# Mutations in a minibinder against the GGA2 GAT domain

The target was the GAT domain of human ADP-ribosylation factor-binding protein GGA2.

Target sequence: DEEKSKLLTRLLKSNHPEDLQAANRLIKNLVKEEQEKSEKVSKRVSAVEEVRSHVKVLQEMLSMYRRPGQAPPDQEALQVVYERCEKLRPTLFRLASDTTDDDDALAEILQANDLLTQGVLLYKQVME

Starting binder sequence: MSEVERVYRRVLDGDMDWEEALEEIYDEIEETGSDGWSAEDEELLDEIEREWLKEKLARRRRRR

Modelled complex:
């Protein structure tokens, strides 16, 4: 942020103690904002990867479950994968809701949400 | 009548917006899951999410 960088430079050159205190507060706020931004990126990347991984597993298990003449996969294992997918649904929604100024991030979260919803829907269609 | 359908009707009646509807639905999923939901409930949730996305994108354009 060029405006904040210019302000910080001006405050640091001042002989007034109040300006140096303002510079300190600005630095602390900038560090906090960067840390929060980094945490958001990490949470988004982790959630999207977990969704893609679990949905792929869920779909593969469901395809084997529907094959005629074949013993279905373990229902308990299938339900565990499904339940992890269910836990990711509110997580993705909250990440998307918190995404305001990053079109690429929002698109990635929504793509993951679409995959997740398709997987959950398939599970319910197969198991009902 | 399912909770998803009840919330959907409340949006149409003007009692809440699409984001408030999703917050209530996902609070329910977090508390009790969606194991008892039908495929129709999931399709309705998908429709609510699409309407919410339209609103979110429209709001961002106005702010730009």
């Amino acid at each position: 942020d060029e405006e904040k960088s210019k302000l910080l430079t001006r405050l640091l050159k001042s002989n007034h103690p109040e300006d140096l205190q303002a510079a300190n507060r600005l630095i602390k706020n900038l560090v906090k904002e960067e840390q929060e931004k980094s945490e958001k990126v990490s949470k988004r990347v982790s959630a999207v990867e977990e969704v893609r991984s679990h949905v792929k597993v869920l779909q593969e298990m469901l395809s084997m479950y529907r094959r005629p003449g074949q013993a279905p996969p373990d229902q308990e294992a299938l339900q565990v994968v499904y339940e992890r997918c269910e836990k990711l649904r509110p997580t993705l929604f909250r990440l998307a809701s918190d995404t305001t100024d990053d079109d690429d991030a929002l698109a990635e979260i929504l793509q993951a949400n679409d995959l997740l919803t398709q997987g959950v829907l398939l599970y319910k269609q197969v198991m009902e | 009548m399912s909770e998803v359908e009840r919330v959907y009707r409340r949006v149409l009646d003007g009692d809440m917006d699409w984001e408030e509807a999703l917050e209530e639905i996902y609070d329910e999923i977090e508390e009790t899951g969606s194991d008892g939901w039908s495929a129709e409930d999931e399709e309705l949730l998908d429709e609510i999410e699409r309407e919410w996305l339209k609103e979110k994108l429209a709001r961002r354009r106005r702010r730009r």

All structures and binding effects described here were computed, not measured.

## L45D and K56G

L45D with K56G likely disfavored complex formation strongly. In binder helix 3, Lys56 had hydrogen-bonded to the target backbone at Ala96, Ser97 and Thr99, while Leu45 had grazed target Arg89. The mutant could not be placed reliably. Glycine removes the side chain and tends to weaken helices, but neither mutation was tested alone.

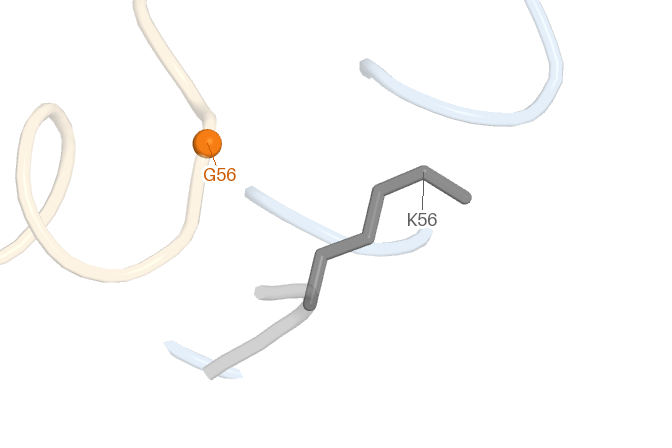
K56G, with the old binder laid onto the new pose, the old side chain gray, the new residue orange and no target residue (otherwise blue) near enough to draw. Dashes in these pictures mark polar contacts in a single prediction; only those that persist from model to model count as bonds in the text.

## E30W

Against the starting design, E30W was predicted to be equivalent. In binder helix 2, Glu30's salt bridge to target Arg94 gave way to tryptophan contacts with target Lys87 and Pro90, apparently an even trade.

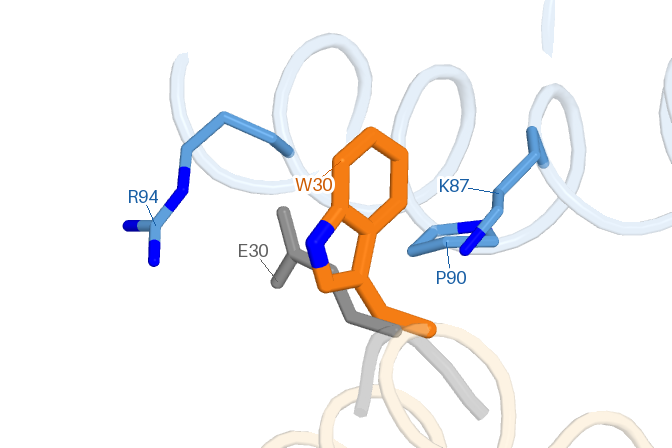
E30W with target Lys87, Pro90 and Arg94.

## Y26V and A39L

The Y26V/A39L variant looked like a worse binder than the start in the predictions. Binder Tyr26, in helix 2, had covered target Arg89, Pro90 and Phe93; the smaller valine missed Arg89. Binder Leu39 reached target Gln125, where alanine had only brushed target Leu121.

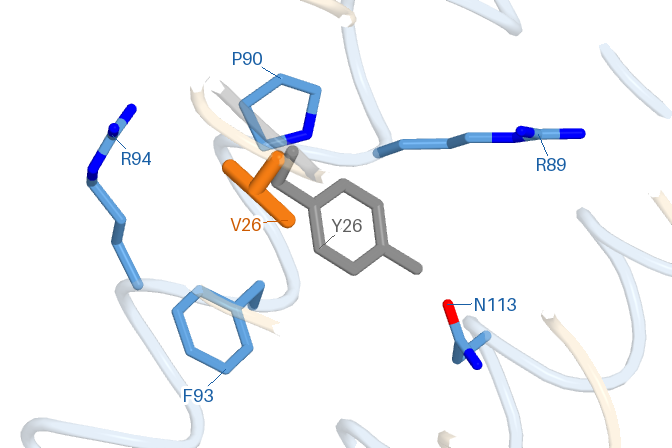
Y26V with target Arg89, Pro90 and Phe93.

## Y26V and D35G

Given Y26V and D35G, the model expected greatly diminished binding. Binder Val26 again missed target Arg89. In the binder's loop, Gly35 removed a negative charge near target Glu86 and made a backbone hydrogen bond to target Lys124. These contacts did not explain so large a loss.

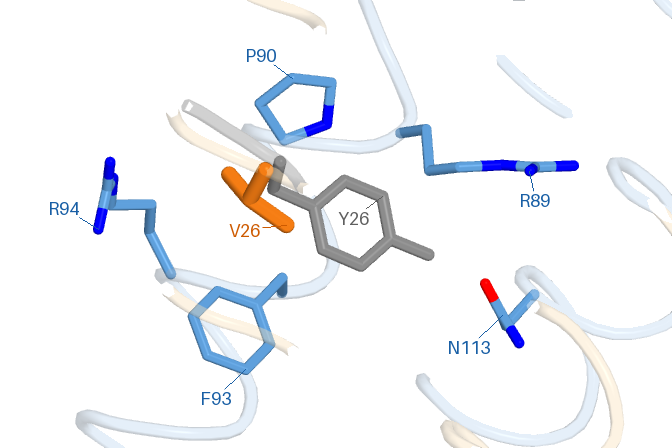
Y26V beside target Arg89, Pro90 and Phe93.

## L22M and W52S

L22M with W52S likely disfavored complex formation strongly, and no dependable arrangement emerged. Binder Leu22 and Trp52 had both rested against target Phe93, with Trp52 also covering target Ala96 and Ser97. Disturbing this hydrophobic cluster was a plausible cause.

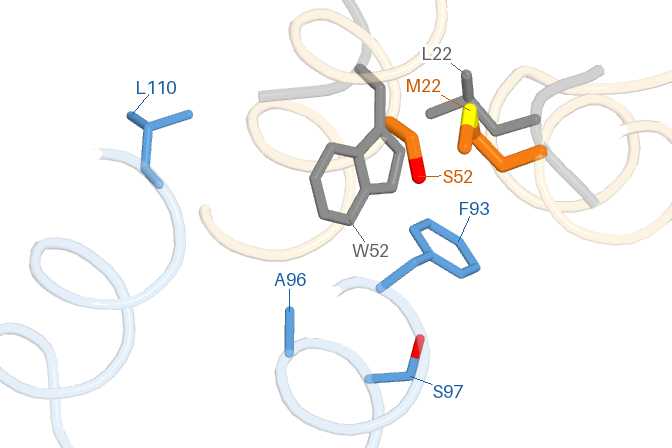
W52S and L22M with target Phe93, Ala96, Ser97 and Leu110.

## W37H and R64S

Compared with the start, W37H plus R64S was computed to be equivalent. His37 lost the binder tryptophan's faint contact with target Lys124, while the previously unengaged binder position 64 hydrogen-bonded to target Asp103. The binder shifted on the target, and the starting design remained the best design so far.

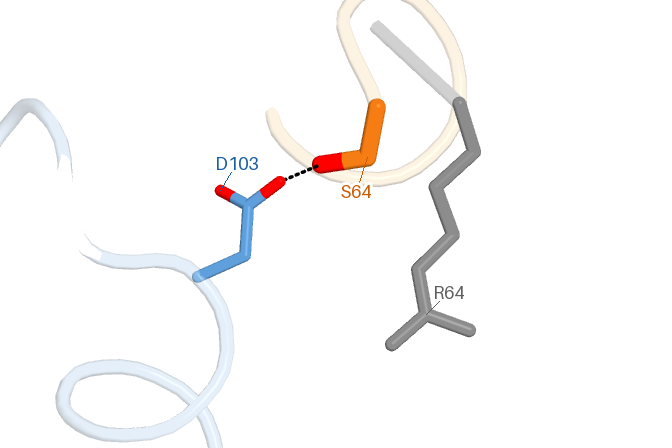
R64S with target Asp103, the old binder laid onto the new pose.

## E42V and L57F

As modelled, the E42V/L57F variant looked like a better binder, and both helix 3 mutations were carried forward. Binder Glu42 had formed salt bridges with target Arg89 and Lys124; valine instead nestled against target Val120, Leu121 and Lys124. That largely nonpolar patch probably suited valine. Binder position 57 had no lasting target contact before or after, though this step did not separate the mutations.

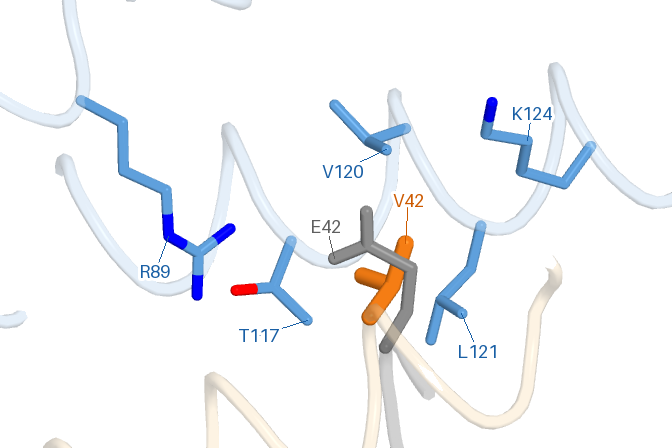
E42V with target Arg89, Val120, Leu121 and Lys124.

## D35V and R60H

With D35V and R60H, binding was expected to be unaltered. Binder Val35 exchanged a hydrogen bond to target Gln79 for contact with target Tyr82 and removed a like charge near target Glu83. His60 lost the binder's salt bridge to target Asp103, but binder Arg62 took it over, perhaps compensating.

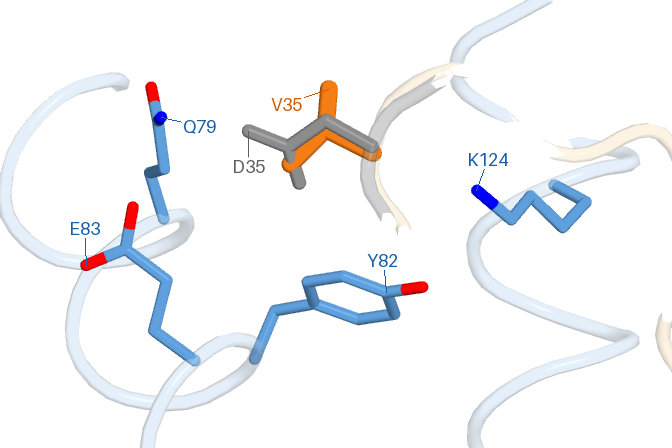
D35V with target Gln79, Tyr82, Glu83 and Lys124.

## Y26V

Y26V alone likely disfavored complex formation strongly. Valine kept target Pro90 and Phe93 but lost Arg89, and binder Ser34 and Asp35 lost hydrogen bonds to target Glu86 and Gln79. In this design, the tyrosine ring may have helped seat the neighboring loop.

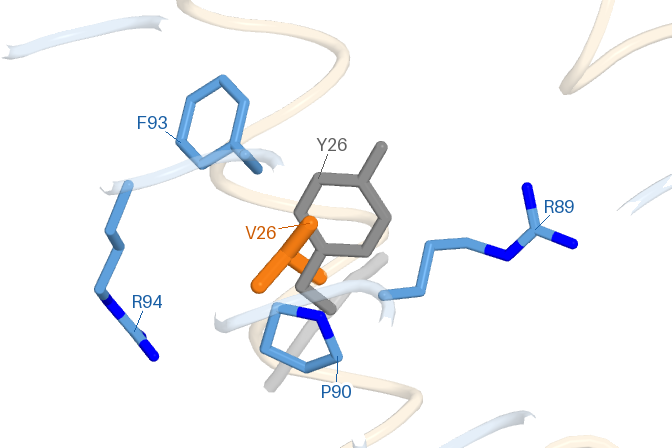
Y26V with target Arg89, Pro90, Phe93 and Arg94.

## L53F

Against the best design so far, L53F was predicted to be better, and it was kept. In binder helix 3, Leu53 had touched target Leu110; phenylalanine spanned target Ala96, Leu106 and Leu110. The larger ring probably filled this hydrophobic surface more fully. Nearby, binder Lys56 and Phe57 gained contacts with target Leu106 and Asp103, respectively.

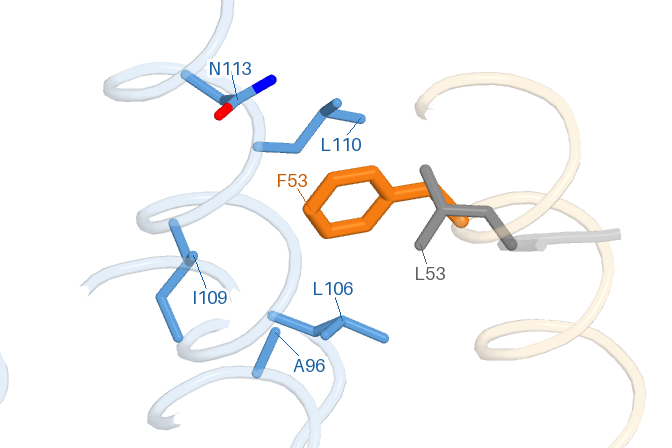
L53F with target Ala96, Leu106 and Leu110.

## E19I and L45E

The E19I/L45E variant looked like a much worse binder in the model. Binder position 19 lost its contact with target Phe93, as did binder Glu23. Binder Leu45 had lain against target Arg89, and glutamate formed a salt bridge there instead. The charge pair may have been a poor substitute for lost packing.

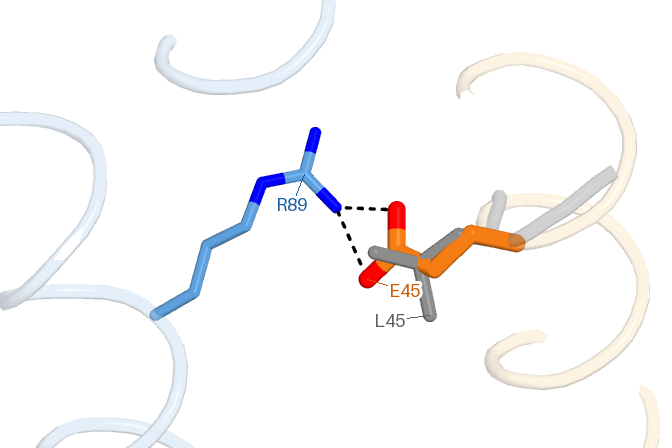
L45E with target Arg89.

## Y26V and R60N

Given Y26V and R60N, the model expected improved binding, and both were carried forward. Binder Arg60 had formed a salt bridge with target Asp103; the shorter asparagine hydrogen-bonded to the backbone of Thr99 and touched Thr100 in a target loop. Val26 again lost target Arg89, but binder Glu49 now leaned against it.

Y26V had been harmful earlier, so its effect may depend on its surroundings, which now included binder Phe53. Alternatively, R60N may have outweighed its cost.

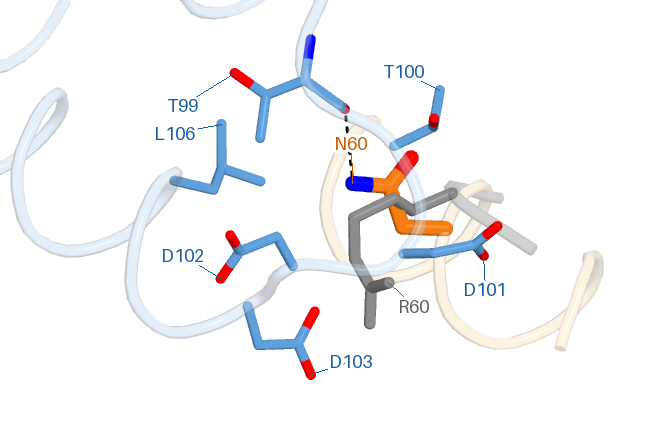
R60N with target Thr99, Thr100, Asp101 and Asp103.

## S34A and V42E

S34A with V42E likely left complex formation unaffected. Binder Ala34 lost serine's side-chain hydrogen bond to target Tyr82, kept its backbone bonds and touched target Glu86. Binder Glu42 regained the salt bridge to target Arg89, but lost target Leu121 and sat near the like-charged Glu86. Gains and losses seemed to cancel.

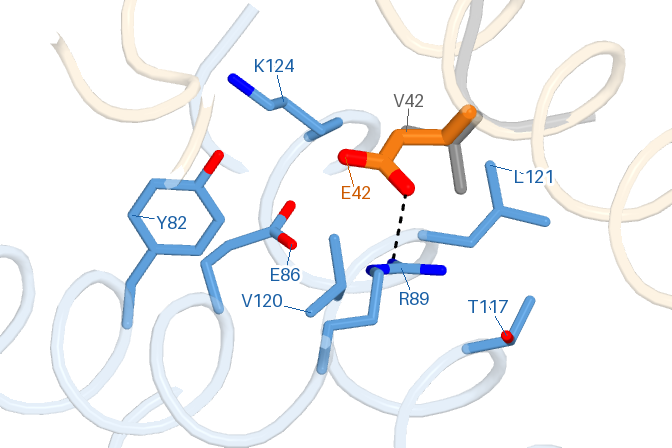
V42E with target Glu86, Arg89, Val120 and Leu121.

## E49Q and K56I

Relative to the best design so far, E49Q plus K56I was computed to be equivalent. Binder Gln49 lost the salt bridge to target Arg89 and the hydrogen bond to target Asn113, though it still touched the latter. Binder Ile56 kept target Leu106 but lost lysine's bonds to the target backbone. New contacts from binder Glu19 to target Phe93 and Ser97 may have compensated.

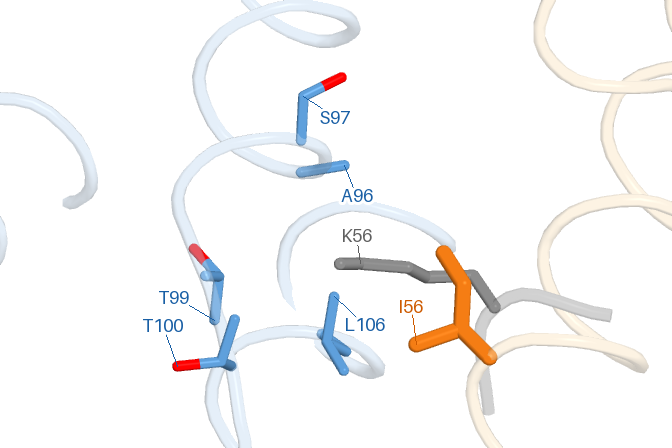
K56I with target Ser97, Thr99 and Leu106.

## D35E and R50K

In the predictions, the D35E/R50K variant looked like neither a better nor a worse binder. Both mutations preserved charge, which probably explained the tolerance: binder Glu35 retained hydrogen bonds to target Gln79 and Lys124, and binder Lys50 retained the salt bridge to target Asp114.

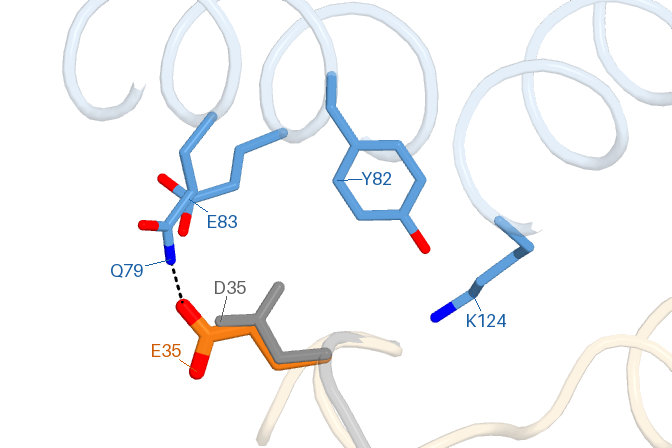
D35E with target Gln79, Tyr82, Glu83 and Lys124.

## V42E

With V42E alone, diminished binding was expected. Binder Glu42 again paired with target Arg89, while giving up valine's contact with target Leu121 and approaching target Glu86. This step supported a nonpolar residue here and suggested that S34A had earlier offset the cost.

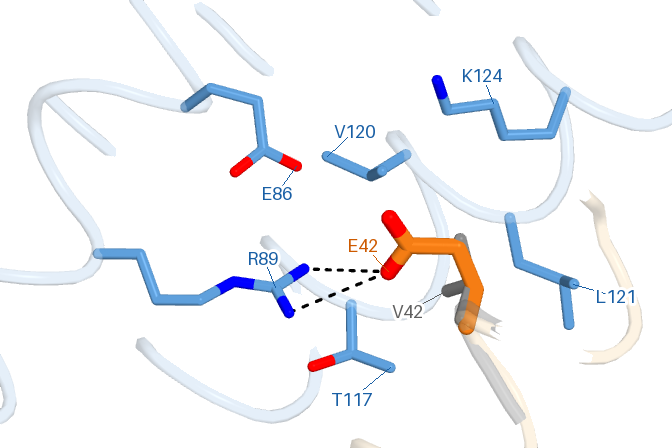
V42E beside target Glu86, Arg89, Val120 and Leu121.

## I29D

I29D likely disfavored complex formation. Ile29, in binder helix 2, had rested against target Glu86 and Pro90 and made a backbone hydrogen bond to target Lys87. Aspartate lost these contacts and brought a negative charge near Glu86, probably adding repulsion to the loss of packing.

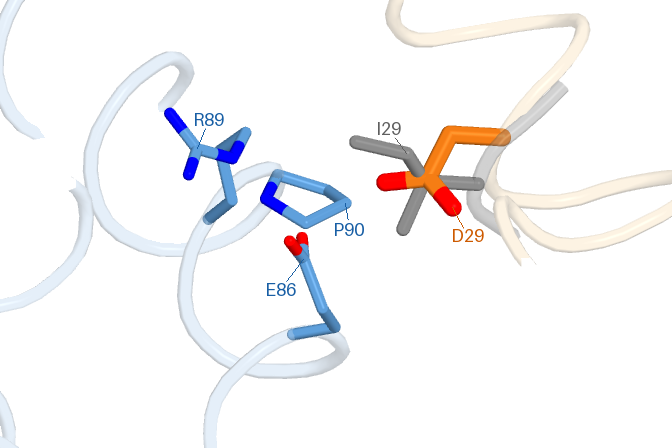
I29D with target Glu86, Arg89 and Pro90.

## L45R

Against the best design so far, L45R was predicted to be worse. Binder Arg45 kept leucine's contact with target Arg89 and gained a salt bridge to target Glu86, but set positive charges side by side. Variants with aspartate or glutamate here had also fared poorly, albeit with other mutations, suggesting that the site prefers an uncharged side chain.

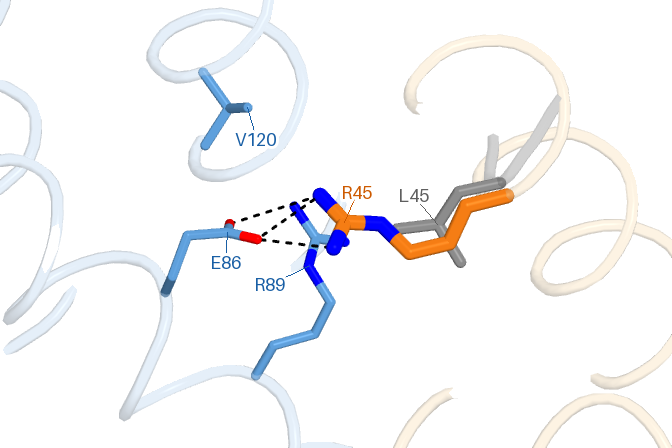
L45R with target Glu86, Arg89 and Val120.

## The final design and what the predictions favor

The best design overall carried Y26V, E42V, L53F, L57F and R60N. It was predicted to bind far better than the start, with a confidently modelled interface.

Final sequence: MSEVERVYRRVLDGDMDWEEALEEIVDEIEETGSDGWSAEDVELLDEIEREWFKEKFARNRRRR

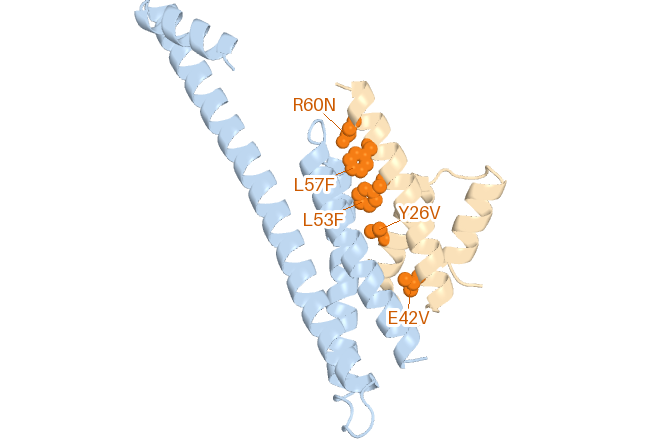
The final complex, with the target pale blue, the binder pale orange and side chains that differ from the start as orange spheres.

The predictions favored nonpolar side chains along binder helix 3: Phe53 against target Ala96, Leu106 and Leu110, Val42 against target Val120 and Leu121, and Leu45 against target Arg89. In binder helix 2, they favored Ile29 against target Glu86 and Pro90. Single mutations supported each of these choices.

Paired mutations gave weaker support for keeping binder Leu22 and Trp52 around target Phe93, and for a short hydrogen-bonding residue at binder position 60, near target Thr99. At binder position 26, valine succeeded only alongside Phe53 and Asn60. Binder positions 30, 49, 50 and 64 tolerated the replacements tried.

The predictions argued against charges at binder positions 29, 42 and 45. Target Glu86 and Arg89 lie close together, so a side chain attracted to one risks repulsion from the other, and a new salt bridge there did not reliably replace nonpolar contact.